Substitutions in a minibinder against kiwifruit cysteine proteinase inhibitor 1

This site asks a binder to cover a stretch of small, mostly nonpolar residues while also accommodating a bulky tryptophan and a charged lysine nearby. It belongs to cysteine proteinase inhibitor 1 from Actinidia chinensis var. chinensis, and the binder was a 67-residue miniprotein that met it with two helices.

Target sequence: GRKRVAAGGWRPIENLNSAEVQDVAQFAVSEHNKQANDELQYQSVVRGYTQVVAGTNYRLVIAAKDGAVVGNYEAVVWDKPWMHFRNLTSFRKV

Starting binder: SQAELEDVKEKIYLITKHIQRLQALLADDPGNQQLQAALKELIGDFFANKALEKKVKKKVKKNPKNQ

In silico complex, binder last:
Amino acid sequence: GRKRVAAGGWRPIENLNSAEVQDVAQFAVSEHNKQANDELQYQSVVRGYTQVVAGTNYRLVIAAKDGAVVGNYEAVVWDKPWMHFRNLTSFRKV
Amino acid sequence: SQAELEDVKEKIYLITKHIQRLQALLADDPGNQQLQAALKELIGDFFANKALEKKVKKKVKKNPKNQ
């Protein structure tokens, strides 16, 4: 059907407001700020996808403020909750 | 402690659900090497946590009132 993905592909996230998705998005912005010495302010998740791997990859488009200006950023996060592990694998303005 | 036992049981539950997810995807795409490797990794995580569960159960059994 419409939600079927090939070979562990990316599936759209239906509930962007879930605690799980928001927690991952907030992690992505916080981790980016730490790594890049930046001060982006998380606003919301615009859209996103998950991919089944050894854990879950999240690909999220996140609205965040850079000072007074809101921008959109794409983040990829690898999550393994049974290891209490998260890794920000990419973060870029889109 | 009892909290440690519940934590490792939760991890085993999450791993088991993820293995089931990987197995379903592999049923539709059995030659997918990335999914095969992911499944192998999750099976390893499962057995590591089963071993930890056994150690924690021994600890709780020795001190049942220290939870």

All structures and outcomes here were computed, and none was measured. In the starting model, both helices lay against target residues V52 to G55 and the loop carrying target W82. Each candidate was made from the best design so far, called the reference, and compared with it.

1. I15->A shortened a helix 1 side chain that rested on target W82. With it installed, the design was predicted to be an equivalent binder, and the reference stayed. Alanine still reached W82. Binder L14 gained contact with target P81 and binder Q34 with target G8, but binder H18 lost its hydrogen bonds to the backbone of target V53 and G55. These changes may have cancelled out.

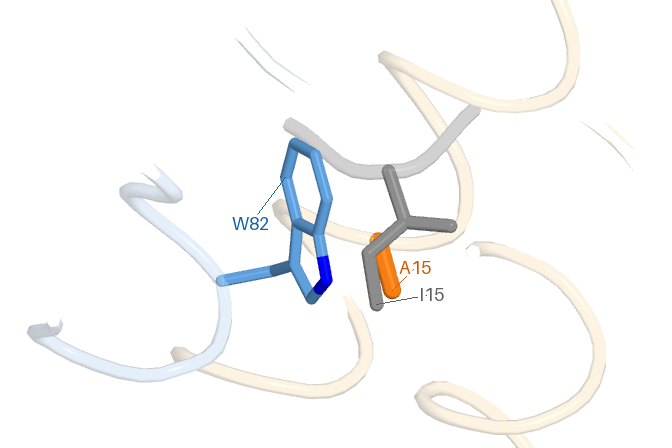
I15->A beside target W82, with the old side chain in gray, the new one in orange and target residues in blue. Only one of the repeated predictions is pictured each time, with dashes for its possible hydrogen bonds; the text follows the consensus of the predictions, so the two can differ.

2. K11->R exchanged one positive residue for another in helix 1, where lysine lay against target W82. In predicted binding, the advantage went to the reference. Arginine kept the W82 contact and hydrogen-bonded to target H84, but binder L14 came away from W82. The new bond may not have paid for the lost nonpolar packing.

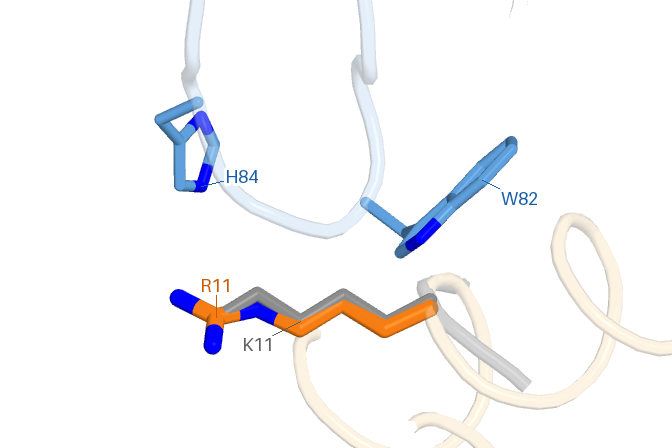
K11->R with target W82 and H84.

3. L42->Q put an amide in place of a helix 2 leucine that touched target A54 and W82. It made predicted binding far weaker, and the binder could no longer be placed reliably. One plausible cause was that a long polar side chain had to shed water in a snug spot without finding hydrogen-bond partners.

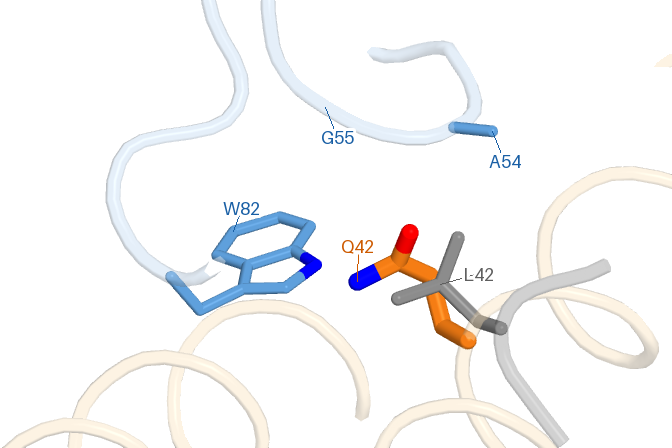
L42->Q with target A54, G55 and W82.

4. L42->T replaced the same leucine, between target A54 and W82, with a short, branched residue. The variant's predicted affinity rose above that of the reference, and it became the new reference. Threonine kept the W82 contact and gave up A54. Since threonine and glutamine are both polar, size and shape probably separated them, with the compact residue letting the helix sit more comfortably.

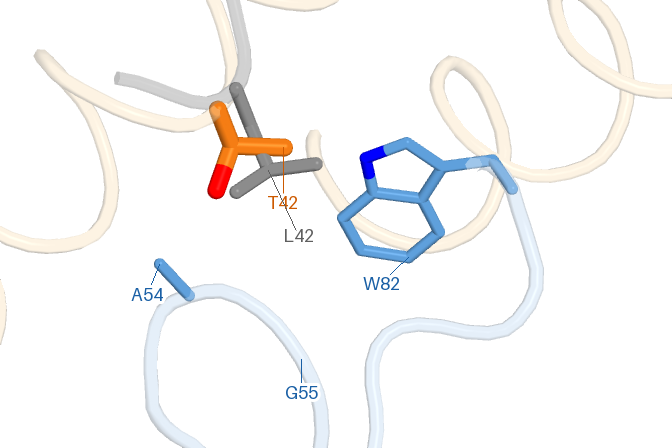
L42->T with target A54, G55 and W82.

5. E10->R/K11->R changed two neighbors in helix 1. E10 had no lasting contact with the target, while K11 leaned on target W82. Predicted affinity stayed about the same, and the pair was not kept. Binder R10 found no partner and binder R11 remained on W82. Additions elsewhere, including a hydrogen bond from binder D7 to target H84, brought no evident benefit.

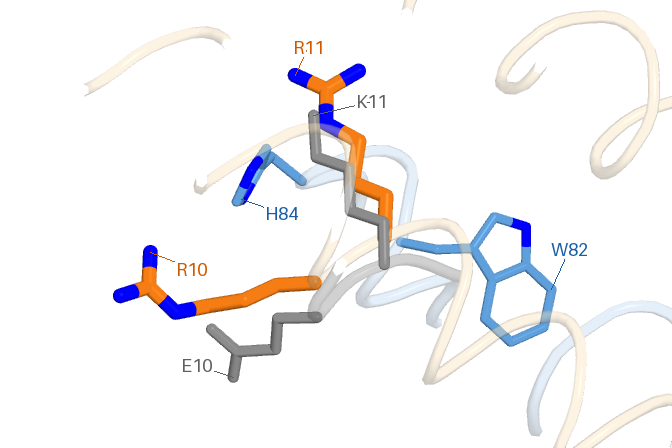
E10->R/K11->R with target W82 and H84.

6. K11->R alone again replaced the lysine on target W82, now with T42 in the binder. The variant's computed affinity was similar to that of the reference, which was retained. Arginine hydrogen-bonded to the W82 backbone and binder D28 formed a salt bridge with target R2, while binder L14 and T42 lost their W82 packing. Comparison with candidate 2 suggested that this substitution's effect depended on the surrounding sequence.

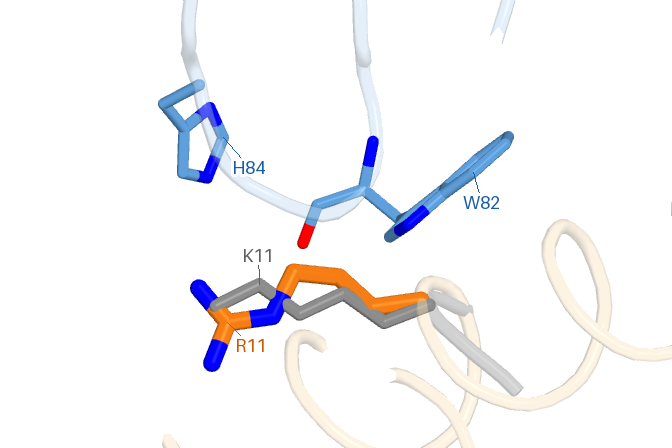
K11->R beside target W82 and H84.

7. D45->S replaced a helix 2 aspartate that formed a salt bridge with target K80 and both hydrogen-bonded to and lay against target W82. With serine installed, the design was predicted to be a far inferior binder. Serine only grazed W82, and packing was also lost between binder L14 and W82 and between binder R21 and target V52. A short, neutral hydroxyl apparently could not replace a carboxylate that served two partners.

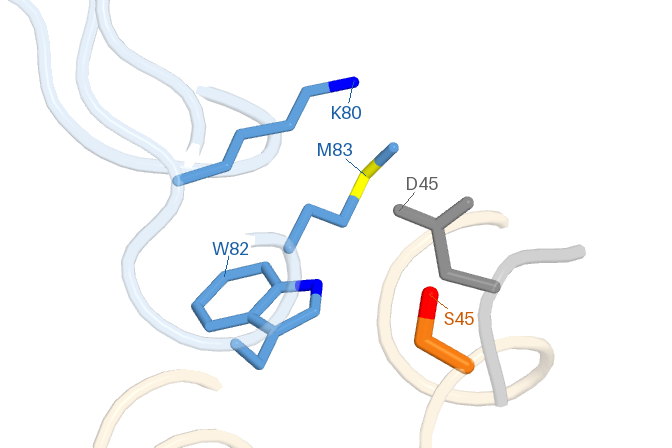
D45->S with target K80, W82 and M83.

8. L25->Y enlarged a helix 1 residue that sat on target V52. Against the reference, predicted binding was a tie, so leucine stayed. Tyrosine kept V52, reached target A7 and target R11, and hydrogen-bonded to the latter. There seemed to be room for a ring, but the extra contacts may have been worth little more than the interactions with water they replaced.

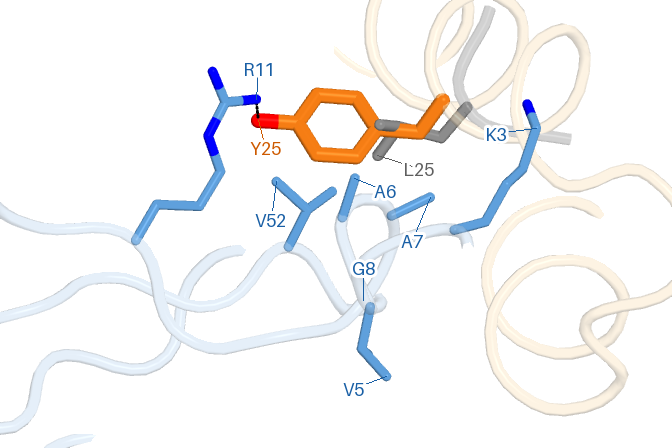
L25->Y with nearby target residues, including A7, R11 and V52.

9. I15->A/L35->Y changed the isoleucine on target W82 and a helix 2 leucine that just brushed target V52. The pair made predicted binding stronger and was carried forward. A15 still touched W82, and Y35 remained marginal at V52. Binder L14 gained target P81, binder D45 gained target M83, and binder N49 hydrogen-bonded to the W82 backbone, suggesting a closer fit around that loop. I15->A had been neutral in the starting design and L35->Y was never tried alone, so neither could be given the credit.

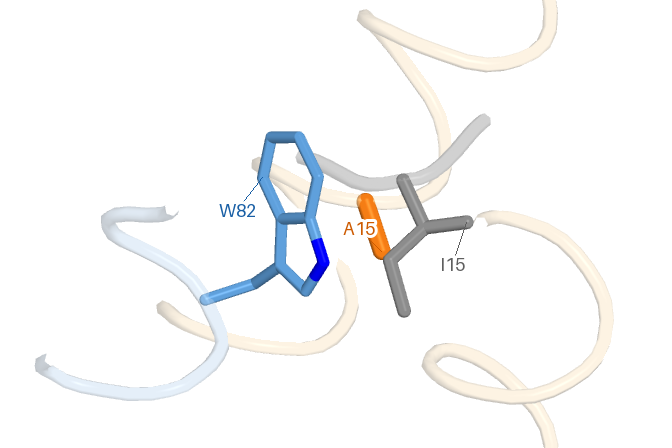
I15->A beside target W82.

10. R21->L/D28->E altered two helix 1 residues, an arginine lying on target V52 and an aspartate with no persistent target contact. The variant's predicted affinity sank far below that of the reference. No dependable bound arrangement emerged, so there were no contacts to interpret, and this candidate alone could not separate the two substitutions.

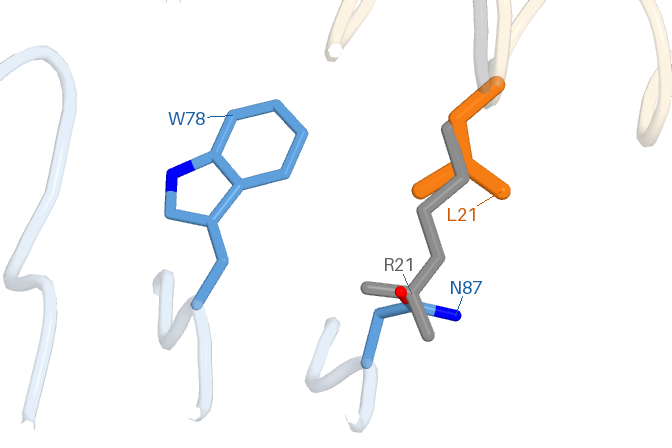
R21->L with target W78 and N87, the reference binder overlaid on the variant's pose.

11. L14->K/R21->V replaced the leucine covering target P81 and W82 and the arginine on target V52. Predicted affinity went down. K14 made only glancing contact with P81 and W82, whereas V21 still packed against V52. Putting a charge where leucine had covered two rings was a likely cost, although losing the arginine may also have contributed.

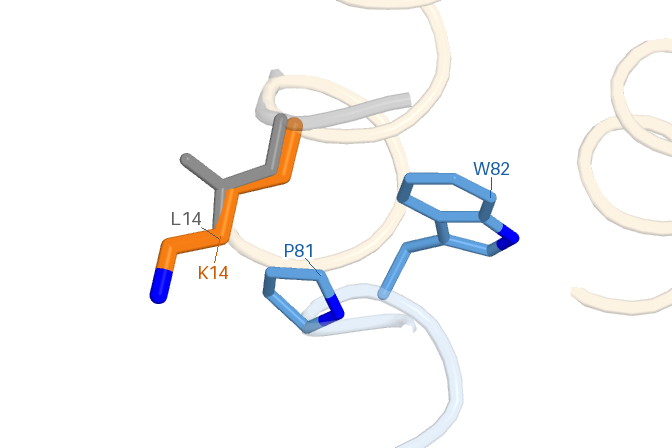
L14->K with target P81 and W82.

12. R21->L changed only the arginine that touched target V52. The variant's computed affinity was far lower than that of the reference, and its position on the target was uncertain. This substitution was therefore enough to account for candidate 10. Valine had preserved a bound pose in candidate 11, so lost charge was probably not the whole story. The contacts did not explain why leucine fared so poorly.

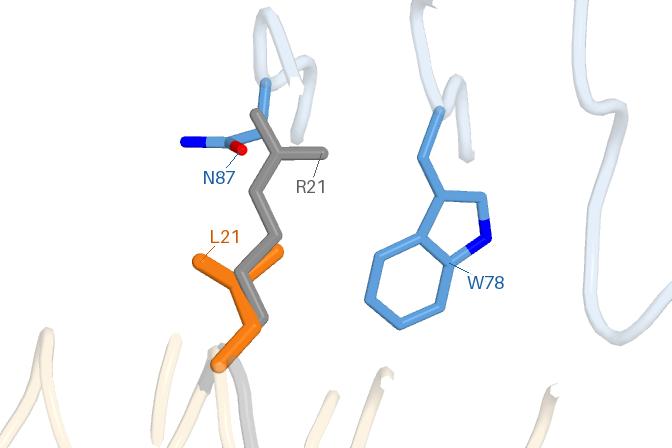
R21->L near target W78 and N87, with the reference binder superimposed on the variant's pose.

13. L14->I/L22->Y changed two helix 1 leucines, the first on target P81 and W82 and the second on target V52. With both installed, the design was predicted to be a much poorer binder, with no trustworthy placement. Tyrosine may have crowded V52, or isoleucine's branching near the backbone may have spoiled the fit to the loop. Neither was tested separately.

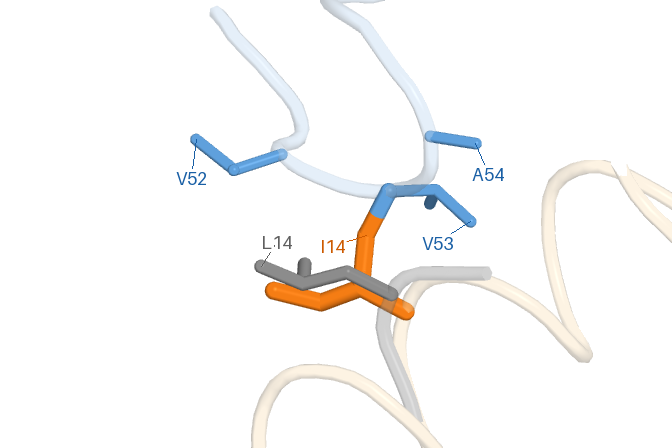
L14->I with target V52, V53 and A54, the reference binder overlaid on the variant's pose.

14. K11->L/A38->V/E41->Q involved both helices. K11 touched target W82 and H84, A38 sat against target V53 and A54, and E41 touched A54 and formed a salt bridge with target K80. Predicted binding favored the reference by a wide margin, and the model gave no convincing complex. Glutamine could not keep the salt bridge and valine may have been too bulky, but the loss could not be assigned to any one of the three.

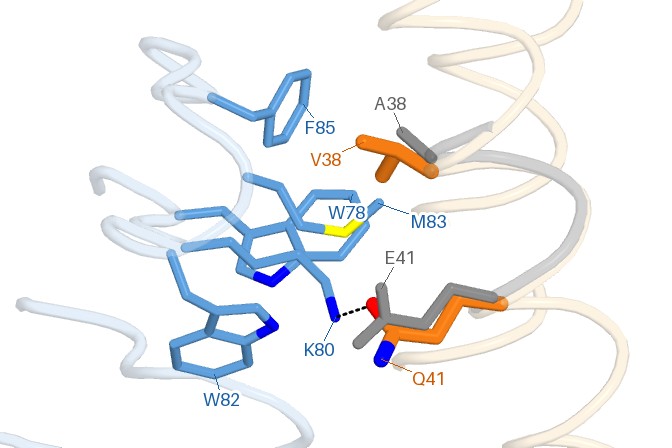
A38->V/E41->Q with target W78, K80, W82, M83 and F85, the reference binder overlaid on the variant's pose.

15. E10->R/K11->R/D28->E changed the lysine on target W82 and H84 and two acidic residues without steady target partners. Together they made predicted binding slightly stronger, and this became the reference. Binder R11 kept both contacts and added a hydrogen bond to the W82 backbone, while R10 and E28 stayed unengaged. That bond may have helped, though it had also appeared in candidate 6 without a net gain.

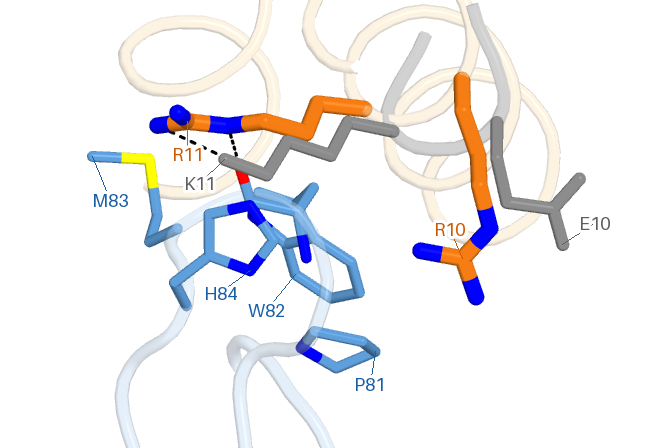
E10->R/K11->R with target P81, W82, M83 and H84.

16. Y35->L/D45->S replaced the tyrosine skimming target V52 and the aspartate engaging target K80, W82 and M83. The variant's predicted affinity fell below that of the reference. L35 touched target A7, but S45 scarcely reached W82 and M83, and binder L14 again came off W82. Given candidate 7, losing the aspartate's salt bridge and hydrogen bond was the likeliest cause.

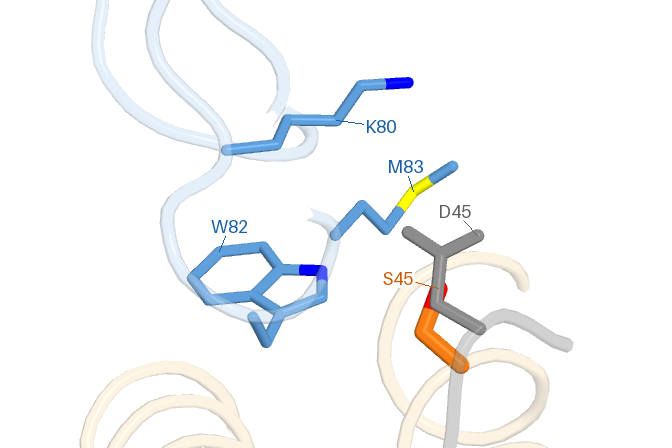
D45->S beside target K80, W82 and M83.

17. R11->K/A15->I/Y35->L restored three starting residues. Binder R11 had touched target W82 and H84 and bonded to the W82 backbone, A15 had touched W82, and Y35 had grazed target V52. Predicted affinity went down sharply. K11 and I15 still met W82, and L35 reached target A7 and G8, but the backbone bond disappeared, as did the bond from binder D7 to target H84. Binder R21 also left V52 and approached the like-charged target R11. The three substitutions together may have shifted the binder into a less favorable position.

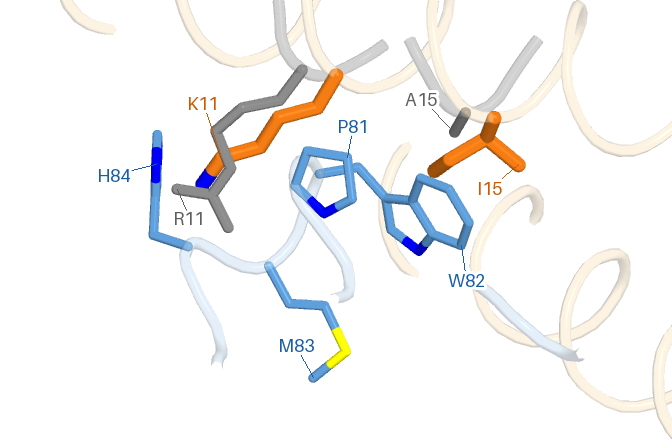
R11->K/A15->I with target P81, W82, M83 and H84.

The best design overall was candidate 15, carrying E10->R/K11->R/I15->A/D28->E/L35->Y/L42->T relative to the start. Its predicted binding was far better than that of the starting design, and its interface was modelled with confidence.

Final binder: SQAELEDVKRRIYLATKHIQRLQALLAEDPGNQQYQAALKETIGDFFANKALEKKVKKKVKKNPKNQ

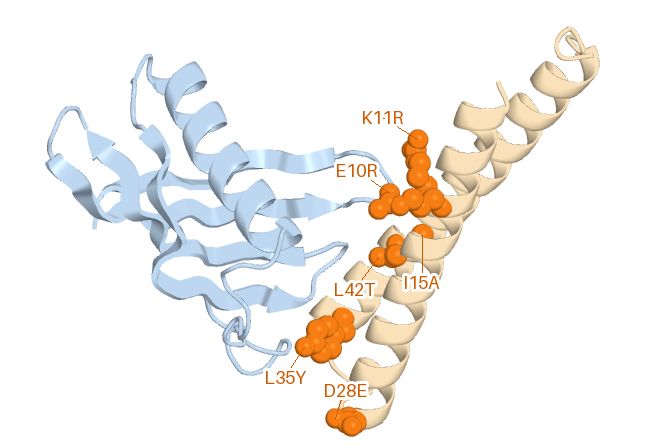
The whole final complex, with the target in pale blue, the binder in pale orange and side chains that differ from the start as orange spheres.

The predictions favored a binder that surrounded target W82, using leucine at binder position 14, compact threonine at 42 and aspartate at 45, which joined binder E41 in pairing with target K80. Alanine at 15 and tyrosine at 35 were favored as a pair. Binder D7, R11 and N49 added hydrogen bonds to the W82 loop, although arginine at 11 was favored only in combination. Along target V52 to G55, the preferred design used R21, L22 and L25 for packing, a small alanine at 38, and H18 for hydrogen bonds to the backbone.

The clearest things to avoid in the binder were glutamine at 42, serine at 45 and leucine at 21, each predicted to be very costly alone. Lysine or isoleucine at 14, valine at 21, tyrosine at 22, and K11->L/A38->V/E41->Q were disfavored only as parts of combinations. Extra contacts toward the target's N-terminus brought no clear predicted gain, so the fit around W82, K80 and V52 deserved priority.